# Designing a nanobody against a glutaredoxin family protein

The target is a glutaredoxin family protein from a Planctomycetota bacterium.

Target sequence: MKVLLYTRRGCHLCERVEEMLAFHAPTAVTMDVGTSPDLEHLFGTRVPVLEVNGRIAAEGQIDEQELLWHLGRPGTGAPTETKT

Starting nanobody, numbered sequentially along the chain: EVQLVESGGGLVEAGGSLRLSCVASGLTSSHNVMAWFRQVPGQEREFVSHIESGGGKTYYADSVKGRFTISRDNAKNAMYLQMNELKPDDTAVYYCAALSTDWGYYGTVTIQMFWGQGTQVTVSS

All structures and binding effects here are model predictions, and experiments might show something different.

## CDR3 and the flanking loops

Round 1 tries Ile111Lys in the nanobody's CDR3, where isoleucine rests against the target's Leu4, Tyr6 and Met31. Predicted affinity drops sharply, and the model cannot settle on a binding pose. Burying a charge in this greasy patch is probably too costly.

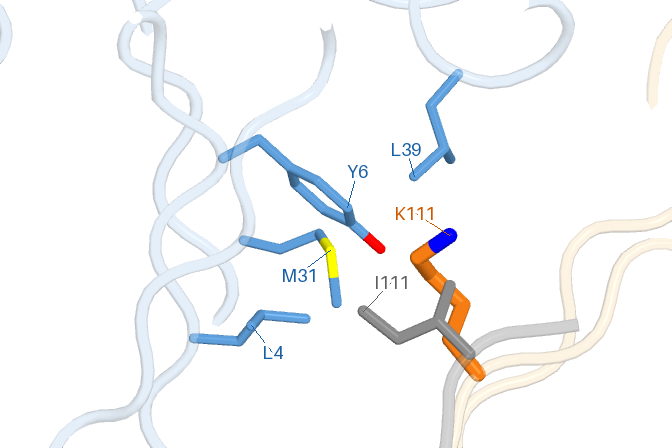
Ile111Lys overlaid on the earlier pose, with the old side chain gray, the new one orange and target Leu4, Tyr6, Met31 and Leu39 blue. Throughout, dashed lines are the polar contacts of just the one model drawn; the description keeps to bonds found in a majority of the models.

Round 2 combines Tyr59Gln/Thr101Leu. Tyr59 in CDR2 lies against and hydrogen-bonds to target Arg46 and Glu59, while Thr101 in CDR3 hydrogen-bonds to target Glu51. The pair ranks far worse than the start. No reliable pose emerges, and either substitution could be responsible.

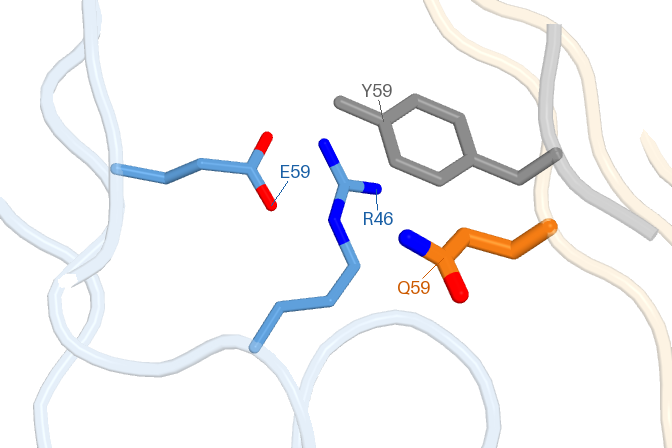
Tyr59Gln beside target Arg46 and Glu59.

Round 3 makes His31Asn/Glu52Tyr, in CDR1 and CDR2, where the old residues touch target Gly54 and Ile56 respectively. Predicted affinity hardly moves, so the starting design stays. Both contacts persist, and Asn31 and Tyr52 add hydrogen bonds to target Glu51 and Glu59. Such bonds may merely replace those made with water.

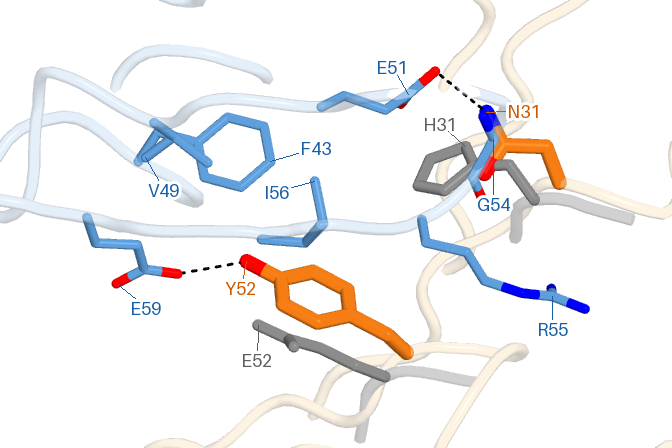
Glu52Tyr and His31Asn near target Glu51, Gly54, Ile56 and Glu59.

Round 4 pairs Ser30Gly/Ile111Asn. Ser30 in CDR1 has no lasting contact, while Ile111 covers the patch around target Leu4. The variant underperforms in silico and has no dependable pose. A polar group at 111 is the likelier cause, as in round 1, though glycine may also loosen CDR1.

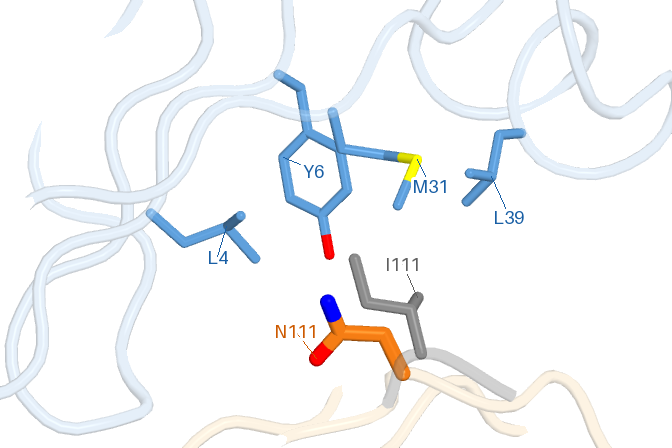
Ile111Asn overlaid on the earlier pose, with target Leu4, Tyr6, Met31 and Leu39.

## The CDR1 and CDR2 rim

Round 5 tests Ser53Ile, at a CDR2 position with no steady hold on the target. The predicted effect is positive, making this the best design so far. Ile53 makes no steady contact either, but the interface shifts: nanobody Phe47, Thr101 and Ile111 gain target His41, Leu4 and Leu39 respectively, while Leu99 leaves target Leu42 and Trp115 loses its hydrogen bond to target Asp38. The benefit may be indirect, through loop shape.

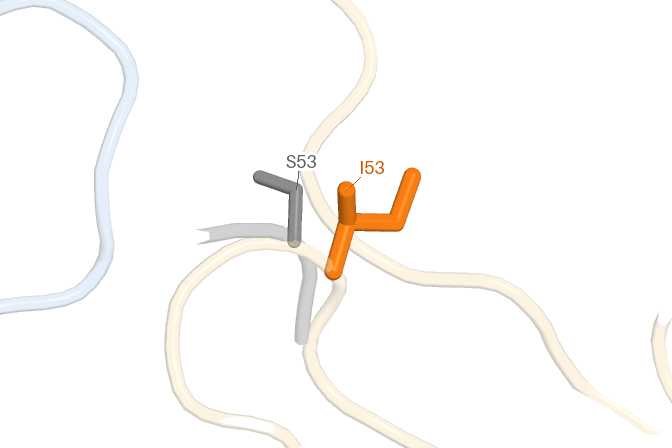
Ser53Ile, with no target residue close enough to draw.

Round 6 adds His31Ile/Gly55Asn. In the current design, neither old residue consistently touches the target. The result is predicted to bind more tightly, and both mutations are carried forward. Ile31 only grazes target Arg55, while Asn55 hydrogen-bonds to the backbone of target Ile56. Nanobody Leu99 regains target Leu42, though the new Phe47 and Thr101 contacts fade. The backbone bond may help, but the credit cannot be divided.

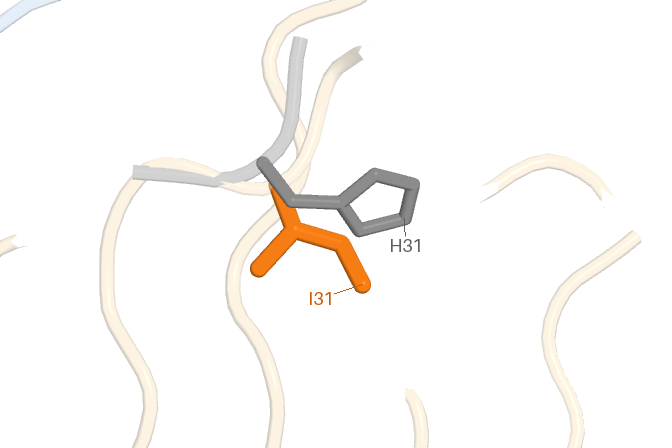
His31Ile, with no target residue near enough to show.

## CDR3 along the target's strands

Round 7 tries Thr101Val/Val109Leu in CDR3. Thr101 hydrogen-bonds to target Glu51, and Val109 touches target Val29. Predicted affinity decreases. Val101 still meets Glu51 but has no hydroxyl to bond with it. Leu109 additionally reaches target Leu4, while nanobody Ile111 loses that contact and framework Arg45 loses a salt bridge to target Asp38. The missing hydroxyl or crowding could each explain the decline.

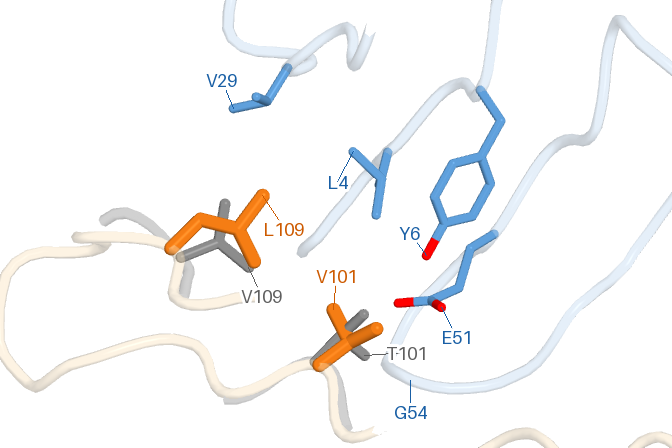
Thr101Val and Val109Leu with target Leu4, Tyr6, Val29 and Glu51.

In round 8, Asn32Arg/Trp103Arg replaces a CDR1 hydrogen bond to target Glu51 and a CDR3 ring spread across target Lys2, Val3, Leu4 and Val29. The predicted effect is strongly negative. Arg32 touches target Glu51 and bonds to the backbone of target Gly54, but Arg103 retains only Lys2, a like charge. Losing the ring's broad nonpolar surface probably matters most.

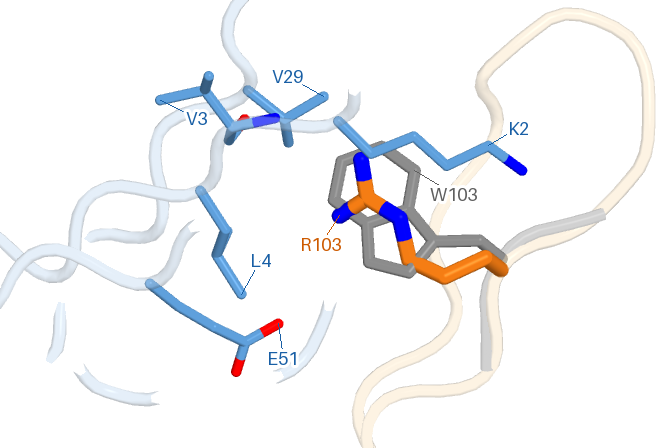
Trp103Arg with target Lys2, Val3, Leu4, Val29 and Glu51.

Round 9 makes Tyr59Asn/Ile111Arg. Tyr59 bonds to target Arg46 and Glu59, and Ile111 now sits on target Leu4, Met31 and Leu39. The variant ranks far below the best design so far, and its placement is uncertain. Arginine in a nonpolar patch echoes round 1, and asparagine may be too short to replace tyrosine.

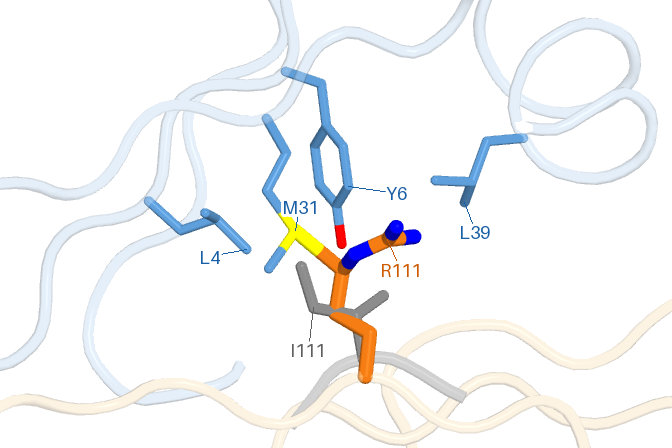
Ile111Arg with target Leu4, Tyr6, Met31 and Leu39.

## The target's helix and the rim near its Arg55

Round 10 combines Tyr59Gly/Leu99Ile. Tyr59 holds target Arg46 and Glu59, while Leu99 in CDR3 nestles among target Leu39, Leu42 and Phe43 on a helix. This design is predicted to bind more weakly. Gly59 has no lasting contact, Ile99 keeps only Leu42, and nanobody Ile111 and Met113 lose target Leu4 and Leu42 respectively. Both mutations give up contacts, so both may contribute.

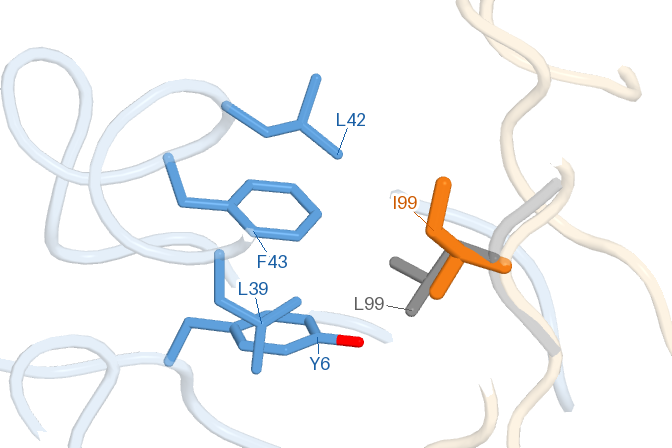
Leu99Ile with target Tyr6, Leu39, Leu42 and Phe43.

Round 11 tests Ser29Tyr in CDR1, where serine just brushes target Arg55. The ranking is essentially unchanged, and serine stays. Tyrosine gets no better grip, suggesting that this position is peripheral.

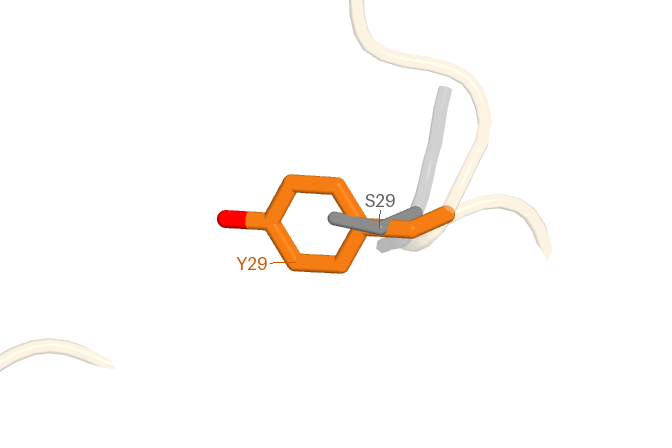
Ser29Tyr, with no target residue within drawing distance.

Round 12 makes Ile53Asp, at a residue now in faint contact with target Arg55. Predicted affinity falls. Despite its opposite charge, aspartate forms no salt bridge with the arginine, and nanobody Phe47 loses contact with target Leu42. As in round 5, position 53 may act through how the nanobody sits.

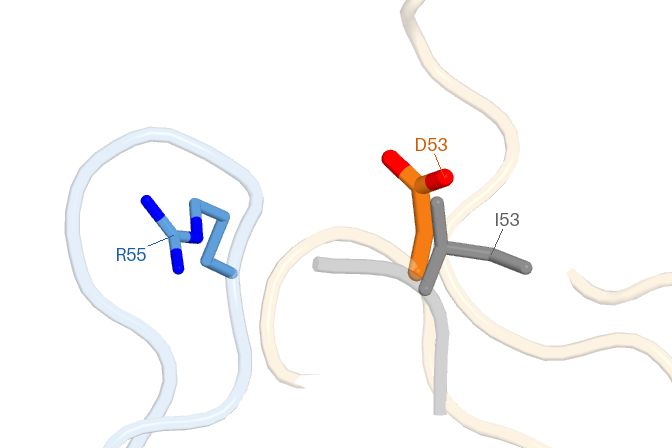
Ile53Asp near target Arg55.

Round 13 isolates Leu99Val, shortening the side chain that meets target Leu39, Leu42 and Phe43. It ranks worse. Valine only skims target Tyr6, Leu39 and Leu42, so being hydrophobic seems insufficient without leucine's reach.

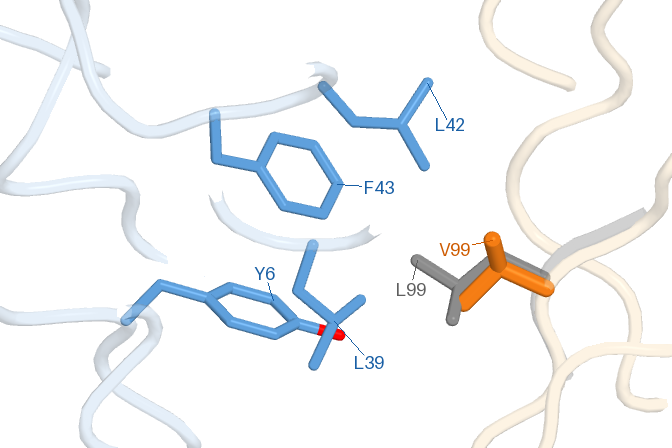
Leu99Val among target Tyr6, Leu39, Leu42 and Phe43.

Round 14 tries Asn32Val/Leu99Asn, changing a hydrogen-bond partner of target Glu51 and the same helix-facing leucine. The pair underperforms badly in silico, with no trustworthy pose. An amide among nonpolar side chains is a plausible cause, though this round cannot separate the mutations.

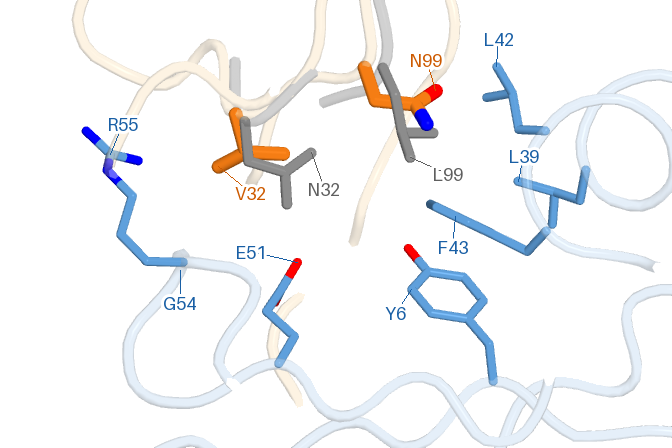
Leu99Asn and Asn32Val overlaid on the earlier pose, with target Leu39, Leu42, Phe43 and Glu51.

## Around the target's Glu51 and Lys2

Round 15 tests Thr101Ile alone, replacing the threonine that bonds to target Glu51. The predicted effect is negative. Ile101 touches target Leu4 instead. Nanobody Asn32 gains a bond to target Tyr6 and closer contact with Glu51, but nanobody Arg45 and Trp115 both let go of target Asp38. Together with rounds 2 and 7, this suggests that the hydroxyl matters.

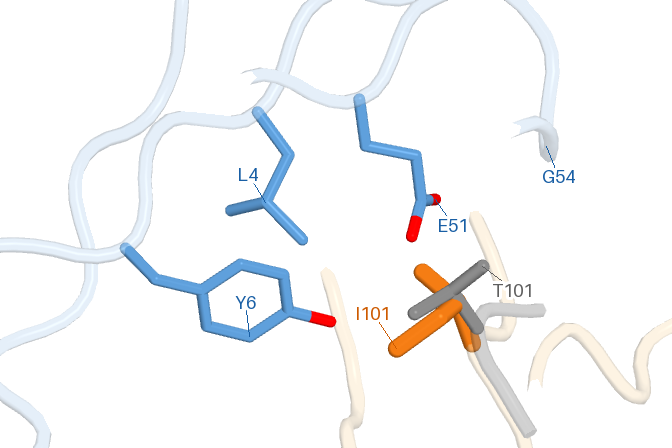
Thr101Ile with target Leu4, Tyr6, Glu51 and Gly54.

Round 16 brings Trp103Glu, replacing the ring over target Lys2, Val3, Leu4 and Val29. Weaker binding is predicted. Glutamate scarcely reaches Lys2, although the backbone of nanobody Thr101 gains a hydrogen bond to that residue. Neither charge tried at 103 appears to substitute for a broad aromatic surface.

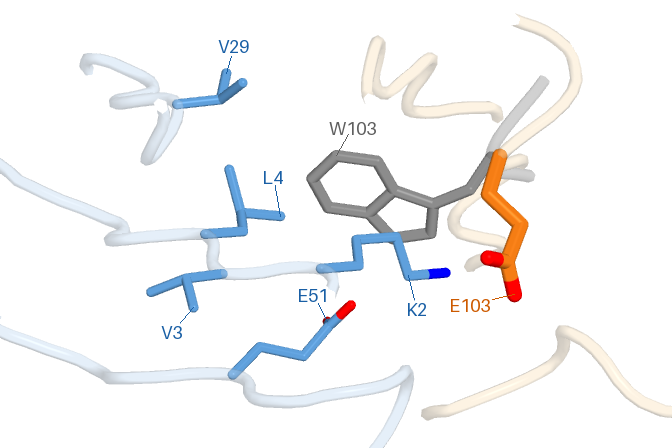
Trp103Glu with target Lys2, Val3, Leu4 and Val29.

## CDR1 and CDR2 beside the target's Gly54 and Arg55

Round 17 applies Ile31His/Ile53Ser, restoring the starting residues where two isoleucines lightly touch target Arg55. Predicted affinity decreases steeply. His31 rests on target Gly54 and Ser53 still grazes Arg55, so contacts do little to explain the drop. Nanobody Asn55 remains, which suggests it cannot sustain the earlier gains alone.

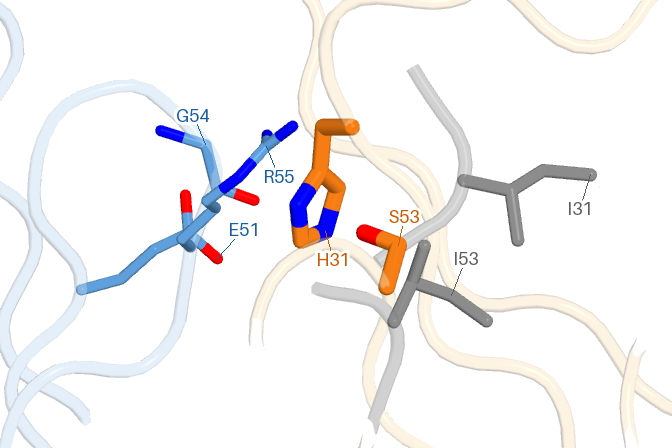
Ile31His and Ile53Ser near target Glu51, Gly54 and Arg55.

Round 18 makes Ala35Trp/Gly54Trp, at small CDR1 and CDR2 residues in marginal contact with target Leu42 and Arg55 respectively. The design ranks much worse, and the model finds no convincing pose. There may be too little room for one or both rings.

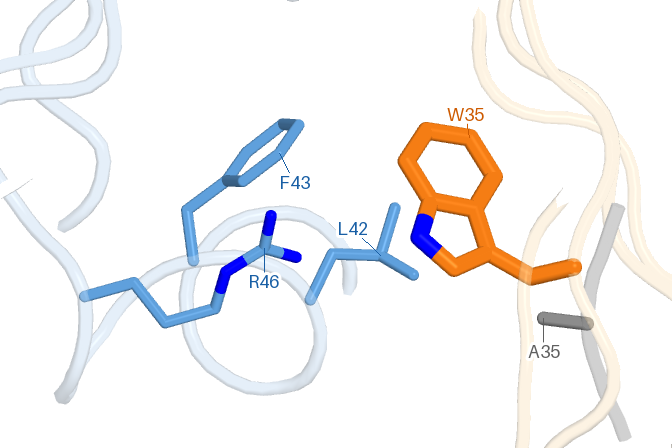
Ala35Trp with target Leu42, Phe43 and Arg46.

Round 19 pairs Asn32Val/Ile53Val. Asn32 hydrogen-bonds to target Glu51, and Ile53 skims target Arg55. The variant outperforms the best design so far in silico, and both mutations are kept. Val32 fits against target Glu51, Gly54 and Ile56, and Val53 settles onto Arg55. Closer packing plausibly outweighs the lost hydrogen bond, along with nanobody Arg45's lost bridge to target Asp38 and Ile111's lost contact with target Leu39. Neither valine is tested alone, but the result points to Leu99Asn as the main problem in round 14.

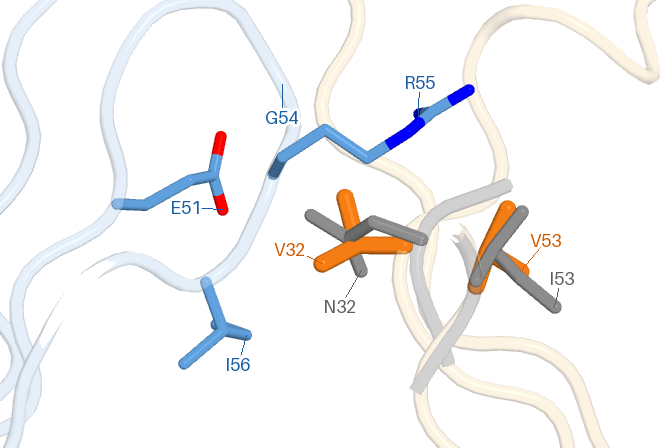
Asn32Val and Ile53Val with target Glu51, Gly54, Arg55 and Ile56.

## The whole interface

The overall best is the round 19 design, carrying His31Ile/Asn32Val/Ser53Val/Gly55Asn. It ranks far better than the start, and its interface is predicted with confidence.

Final sequence: EVQLVESGGGLVEAGGSLRLSCVASGLTSSIVVMAWFRQVPGQEREFVSHIEVGNGKTYYADSVKGRFTISRDNAKNAMYLQMNELKPDDTAVYYCAALSTDWGYYGTVTIQMFWGQGTQVTVSS

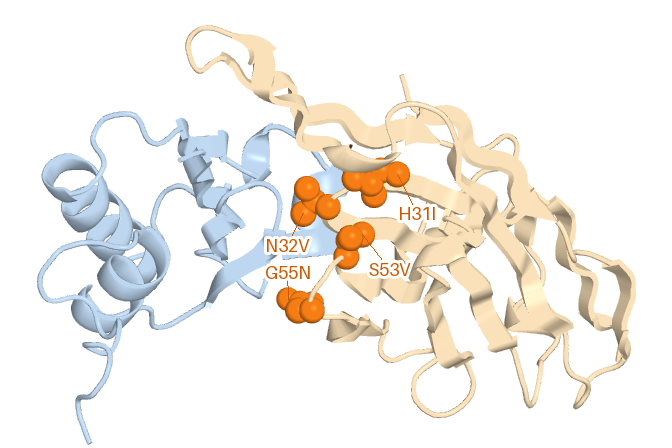
The final complex, with the target pale blue, the nanobody pale orange and the side chains that differ from the start as orange spheres.

The predictions favor a well-fitted hydrophobic CDR3: leucine at 99 for target Leu39, Leu42 and Phe43, tryptophan at 103 across the target's first strand and Val29, and isoleucine at 111 over target Leu4 and Met31. Nanobody Phe37 and Phe47 add aromatic cover on the target's helix.

They also favor keeping selected polar contacts, notably Thr101 with target Glu51. Tyr59, bonded to target Arg46 and Glu59, looks worth keeping too, although it was only changed alongside other residues.

The modelled gains come from the CDR1 and CDR2 rim, with branched nonpolar side chains at 31, 32 and 53 and an asparagine at 55 that reaches the target's backbone. Only position 53 shows a gain on its own. The predictions argue against charged or polar residues at 99, 103 and 111, a shorter side chain at 99, losing the hydroxyl at 101, aspartate at 53, and bulky rings at 35 and 54 together.